# Reading a minibinder interface on 3-dehydroquinate dehydratase

The binder covers a helical stretch of bacterial 3-dehydroquinate dehydratase, where lysines and glutamates flank a small hydrophobic patch. The binder is an 80-residue miniprotein that meets this surface with its first and fourth helices. Nothing here is tested at the bench: all structures and binding outcomes are computed.

Target: MRIRIINGPNLNKLGTREPQIYGNLSYEELKKNLVAYGIEHEVQIEVLQSNHEGQLIDWLQQTDAFDKLIINPAAYSHTSVAVLDALYNLKCPKIEVHISNVHNRESFRSKLITTKGVDGVIAGLGTDGYFSAVDYLIKK

Starting binder: QFSEEIREALDEALDMLDREGAPRGGKARAILAGDDDDDESLEELLAIAEPYAKKNNASATILLALLRALRRRRRRRRRR

Co-folded model of the target and the binder:
């Protein structure tokens, strides 16, 4: 079983700004911790990040029907019909993750276009949300 | 068998252990490759790797996960 974790814009800067929102864990540390978590649970975890909407779409299109998906679209959650359409075409289980509680920030962050294309949403639990999504998907 | 990311992290972790005066890199590589079935050495490597993983050394975290996965596989094999 493979779980793909696809991260959108600016998530590669995790740990360098806004620690009250995102904590102090760097993106590289998060990535390695997720890969190690997969090893511990005997699942393959692939962690990808891009600032480019098209790259996120290409990775979604390359996702196999037997994969499982965790996606943090970052800002594209609020604006990208293109990412939403790519999610609709996937047949695998899909969980959207947000590190912050997007509903307790600027009003425009409460609109989540991409969530209509996933099976569930985890928000506001910091980076632990990724691990909770993995735990859920392992059982599926 | 290992992805490029896992292999790079493993190499970094083993190099770190050799620099810290724990010259077990060759033995650790043999154990992970399945060329050495020494359970005592596996437990020693786990004990050495754990403090580095606790200090948020991400490569040591991967090494520890690999060693634990190997120990689980060995334990399952013996029960069958």
């Amino acid at each position: 079983m493979r779980i793909r974790i696809i991260n959108g814009p600016n998530l590669n800067k995790l740990g360098t700004r806004e620690p009250q929102i995102y904590g102090n864990l760097s993106y590289e540390e998060l990535k390695k911790n997720l890969v190690a978590y997969g090893i511990e649970h005997e699942v393959q975890i692939e962690v990808l990040q891009s600032n480019h909407e098209g790259q996120l779409i290409d990775w979604l299109q390359q996702t196999d029907a037997f994969d499982k998906l965790i996606i943090n679209p970052a800002a594209y959650s609020h604006t990208s019909v293109a990412v939403l359409d790519a999610l609709y075409n996937l047949k695998c289980p899909k969980i959207e993750v947000h590190i912050s509680n997007v509903h307790n920030r600027e009003s425009f962050r409460s609109k989540l276009i991409t969530t209509k294309g996933v099976d569930g949403v985890i928000a506001g639990l910091g980076t632990d949300g990724y691990f909770s999504a993995v735990d859920y998907l392992i059982k599926k | 068998q290992f992805s490029e990311e896992i292999r790079e992290a493993l190499d970094e972790a083993l190099d770190m252990l050799d620099r810290e005066g724990a010259p077990r890199g060759g033995k650790a590589r043999a154990i992970l490759a399945g060329d050495d079935d020494d359970d005592e050495s596996l437990e020693e490597l786990l004990a050495i790797a754990e403090p580095y993983a606790k200090k948020n050394n991400a490569s040591a975290t991967i090494l520890l996960a690999l060693l634990r996965a190997l120990r689980r596989r060995r334990r399952r094999r013996r029960r069958r």

Each variant is built on the working design, the best so far, and compared with it. Mutations are always in the binder.

## 1. A65L

Q: Ala65, on helix 4, packs against the target's Ala36, Ile39 and Glu40. Is the A65L variant predicted to bind worse than the working design?

A: Yes, worse, and it is dropped. No reliable bound arrangement emerges. The helices probably approach too closely here for leucine.

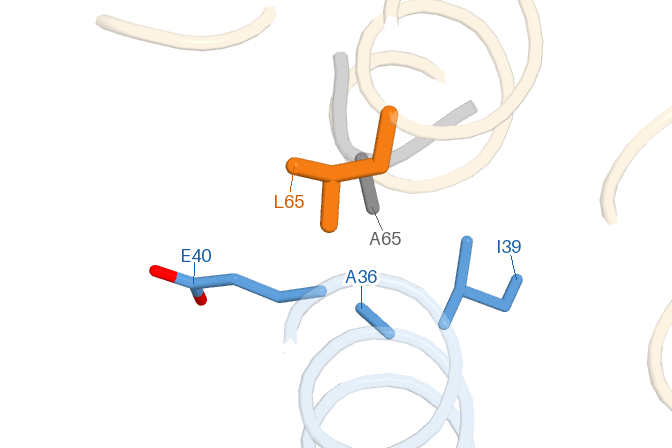
A65L beside target Ala36, Ile39 and Glu40, with the old side chain gray, the new one orange and target residues blue. These views use one predicted model apiece and draw its polar contacts as dashes; the text counts only contacts that most of the models share.

## 2. D15A

Q: Consider D15A, at a helix 1 position with no steady target contact. Does it raise, lower or preserve predicted binding?

A: It preserves it, so Asp15 stays. Alanine makes no lasting contact either.

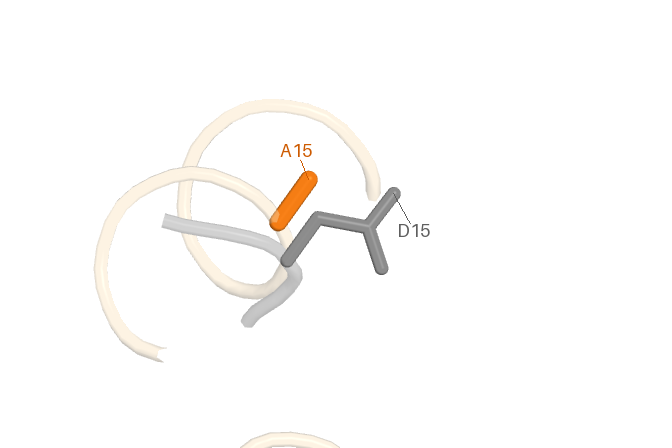
D15A, with no target residue close enough to draw.

## 3. E5Q, I6E, G21V

Q: On helix 1, Glu5 packs and forms a salt bridge with target Lys31, while Ile6 rests on target Val35. Loop residue Gly21 has no steady partner. Should we worry about E5Q, I6E and G21V together?

A: No, predicted binding is about the same, and the working design stands. Gln5 packs against target Glu46 and hydrogen-bonds to the Val47 backbone, Glu6 meets Ile39, and Val21 gains nothing. The new contacts may simply offset the old.

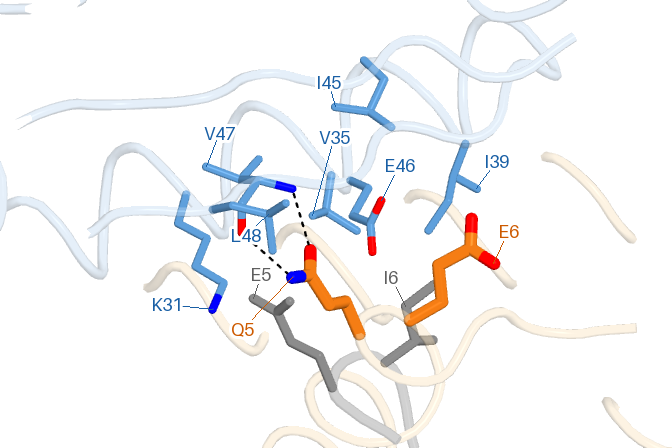
E5Q and I6E near target Lys31, Val35, Ile39, Glu46 and Val47.

## 4. E5L, A58Q, A65M

Q: Glu5 pairs with target Lys31. On helix 4, Ala58 touches target Lys32, and Ala65 touches Ala36, Ile39 and Glu40. Does combining E5L, A58Q and A65M improve predicted binding?

A: No, it makes it worse, and none is kept. The binder's placement becomes uncertain. Crowding at 65 would echo variant 1, but any of the three could contribute.

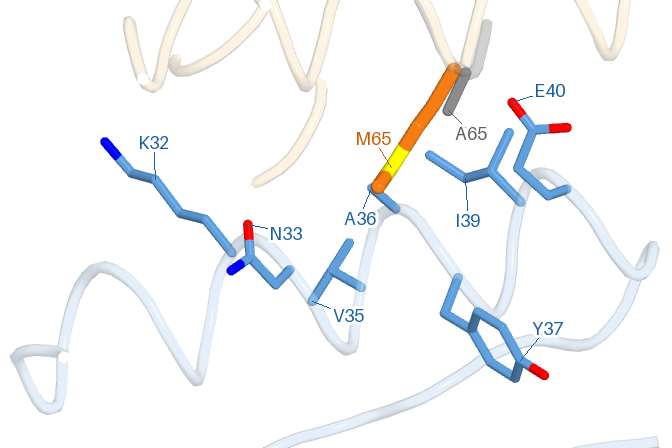
A65M, laid onto the earlier design's pose, near target Ala36, Ile39 and Glu40.

## 5. F2Y

Q: Phe2 lies in a loop without steady target contact. By our best estimate, does F2Y strengthen, weaken or preserve binding?

A: It preserves it, by this estimate, and Phe2 remains. Tyrosine's added hydroxyl finds no lasting partner on the target.

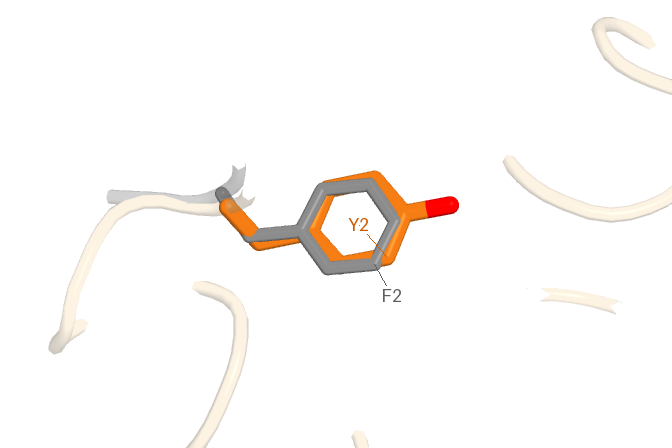
F2Y, with no target residue within drawing range.

## 6. E5Q, I6E, I62V

Q: Glu5 pairs with target Lys31 and Ile6 touches Val35, while Ile62, on helix 4, spans target Lys32, Val35 and Ala36. How do E5Q, I6E and I62V look for binding?

A: Promising: predicted binding improves, and this becomes the working design. Gln5 packs against Lys31 and hydrogen-bonds to the target's Val47 backbone, Glu6 rests on Ile39, and Val62 touches only Lys32. Comparison with variant 3 hints that the smaller valine eases the fit, but that variant also carries G21V, so the credit is uncertain.

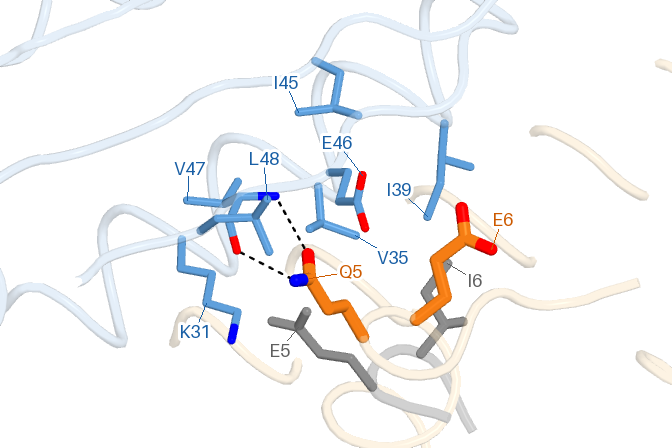
E5Q and I6E beside target Lys31, Val35, Ile39 and Val47.

## 7. D15A

Q: Asp15 still has no steady target partner. Is the D15A variant predicted to bind worse than the new working design?

A: No, it is equivalent, and is not adopted. Ala15 stays out of the interface, though Gln5 picks up packing against target Glu46 and Val47. The charge at 15 seems unimportant.

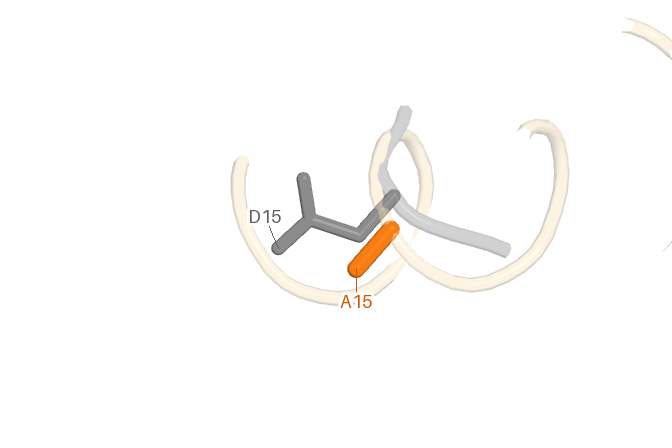
D15A, with no target residue near enough to show.

## 8. L17M

Q: Consider L17M on helix 1, where leucine makes no steady target contact. Does it raise, lower or preserve predicted binding?

A: It raises it, and Met17 joins the working design. Methionine has no steady target partner either, so contacts do not explain the gain. Its flexible chain might pack better within the binder.

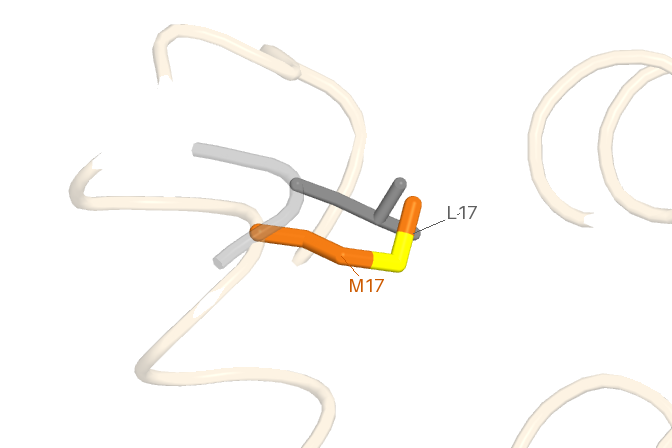
L17M, with no target residue close enough to draw.

## 9. L64T

Q: Leu64, on helix 4, only grazes target Glu40. Should we worry that L64T might harm binding?

A: Yes, binding is predicted to worsen, so Leu64 stays. Threonine has no steady target contact. Losing so faint a touch explains little; leucine may instead support the binder's own fold, and threonine is a poorer helix former.

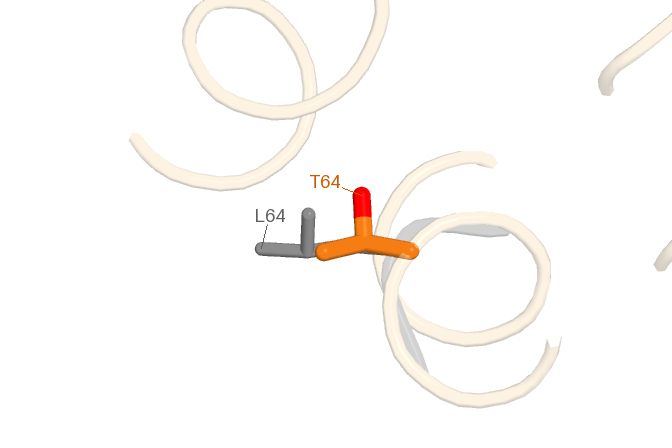
L64T, with no target residue within drawing range.

## 10. E6R

Q: Glu6, on helix 1, packs against target Ile39. Does E6R improve predicted binding?

A: No, it makes it far worse, and Glu6 stays. No dependable complex emerges. Both isoleucine and glutamate are accommodated here, so arginine's length or positive charge is the likely problem.

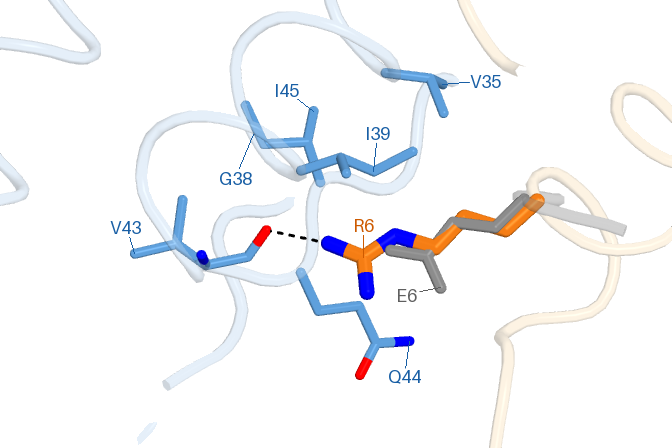
E6R near target Val35, Gly38, Ile39 and Val43.

## 11. A9R

Q: Ala9, on helix 1, has no steady target contact. By our best estimate, does A9R strengthen, weaken or preserve binding?

A: It weakens it greatly, by this estimate, and is discarded. The binder cannot be placed with confidence. Arginine probably brings bulk and like charge too near the target's Lys31 and Lys32.

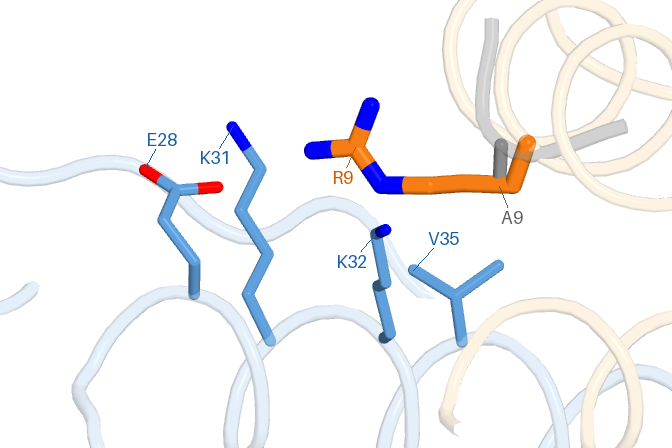
A9R near target Glu28, Lys31, Lys32 and Val35.

## 12. A58T, A65L, R72Q

Q: Along helix 4, Ala58 touches target Glu29 and Lys32, and Ala65 touches Ala36, Ile39 and Glu40. Arg72 forms salt bridges with target Glu40 and Glu42 and hydrogen-bonds to the Ile39 backbone. How do A58T, A65L and R72Q look?

A: Very poor; predicted binding deteriorates sharply, and all three are dropped. No trustworthy arrangement is found. A65L is already unfavorable alone in the starting design, and removing arginine's charge may compound the loss.

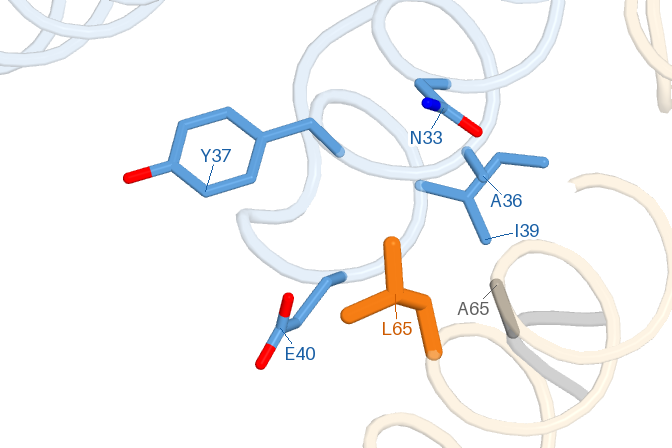
A65L near target Asn33, Ala36, Ile39 and Glu40.

## 13. Q5I

Q: Gln5, on helix 1, hydrogen-bonds to the backbone of target Val47. Is the Q5I variant predicted to bind worse than the working design?

A: No, it is far better, and becomes the working design. Ile5 packs against target Lys31, Lys32 and Val35, and the binder's Glu6 also reaches Val35. Lysine has a long hydrocarbon stem beneath its charge, so these three target residues likely offer a hydrophobic seat worth more than the lost hydrogen bond.

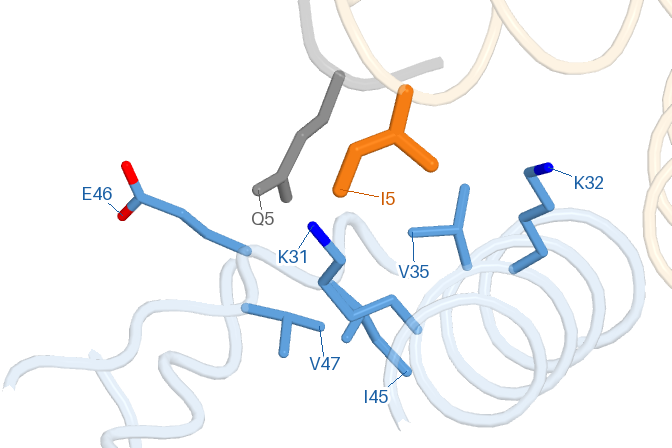
Q5I beside target Lys31, Lys32, Val35 and Val47.

## 14. L64W

Q: Consider L64W, where leucine just brushes target Glu40. Does it raise, lower or preserve predicted binding?

A: It lowers it greatly, so Leu64 stays. Tryptophan makes no steady target contact, the binder shifts, and Ile5 loses its hold on target Lys31. With both smaller and larger replacements faring badly, leucine probably fits the binder's internal packing.

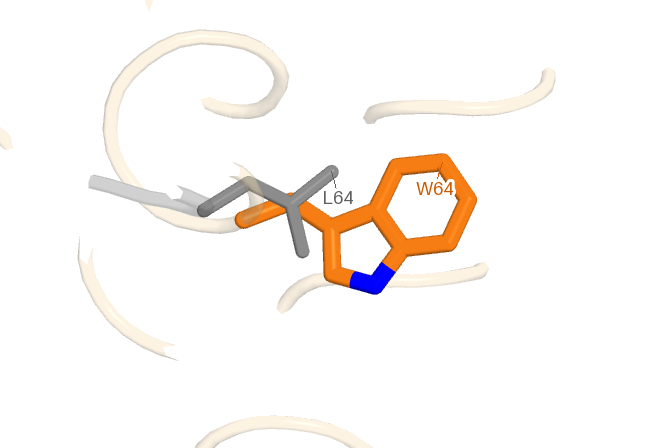
L64W, with the old binder laid onto the new pose and no target residue close enough to draw.

## 15. I5T, A9S, L66N

Q: Ile5 packs against target Lys31, Lys32 and Val35, Ala9 now touches Lys32, and helix 4's Leu66 rests on Ile39. Should we worry about I5T, A9S and L66N together?

A: Yes, binding is predicted to worsen, and none is kept. Thr5 retains only Lys31, Ser9 still touches Lys32, and Asn66 scarcely reaches Ile39. Polar side chains probably cover the hydrophobic patch less well, though their individual shares cannot be separated.

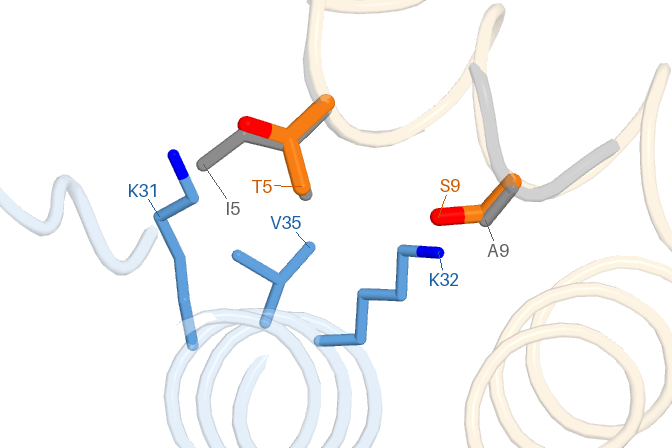
I5T and A9S beside target Lys31, Lys32 and Val35.

## 16. R72F

Q: Arg72, on helix 4, pairs with target Glu40 and Glu42 and hydrogen-bonds to the Ile39 backbone. Does R72F improve predicted binding?

A: No, it makes it worse, and Arg72 stays. Phenylalanine only skims Glu42. The binder's Arg68 and Arg76 also lose their salt bridges, and Ala65 loses contact with Glu40. Arg72 appears to anchor this whole end of the helix.

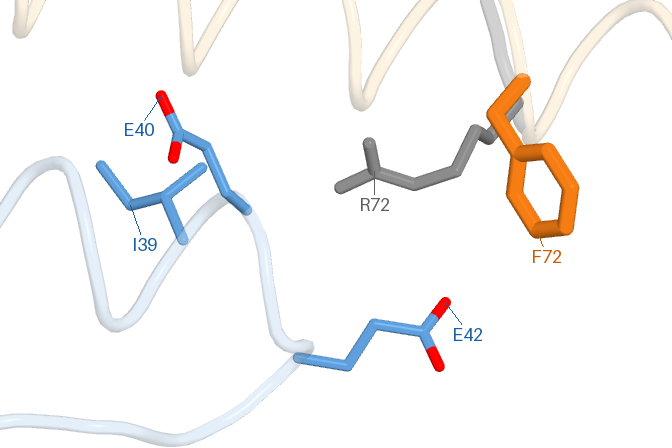
R72F beside target Ile39, Glu40 and Glu42.

## What this target wants

The best design is variant 13, carrying E5I, I6E, L17M and I62V relative to the start. It is predicted to bind far better than the starting binder, with a confidently modelled interface.

Final binder: QFSEIEREALDEALDMMDREGAPRGGKARAILAGDDDDDESLEELLAIAEPYAKKNNASATVLLALLRALRRRRRRRRRR

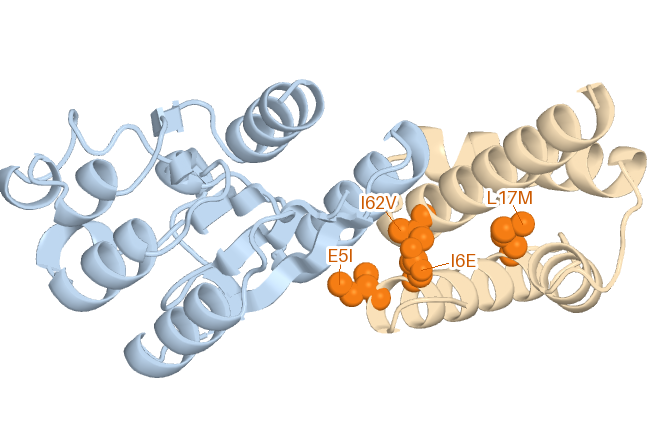
The final complex, with the target pale blue, the binder pale orange and the changed side chains as orange spheres.

The predictions favor hydrophobic cover for the middle of the site: binder Ile5 on target Lys31, Lys32 and Val35, and Leu66 on Ile39. Glutamate is accommodated at binder position 6, beside target Val35 and Ile39. Compact side chains suit the close approaches, with binder Ala9, Ala58 and Val62 against target Lys32, and Ala65 against Ala36, Ile39 and Glu40.

Complementary polar groups complete the modelled interface. Binder Glu12 and Ser59 engage target Lys32, while Arg68, Arg72 and Arg76 meet the acidic edge at Glu40 and Glu42. Away from the main contacts, the predictions favor Met17 and Leu64. They disfavor arginine at 6 or 9, bulk at 65, polar replacements across the hydrophobic patch, and giving up the arginine at 72.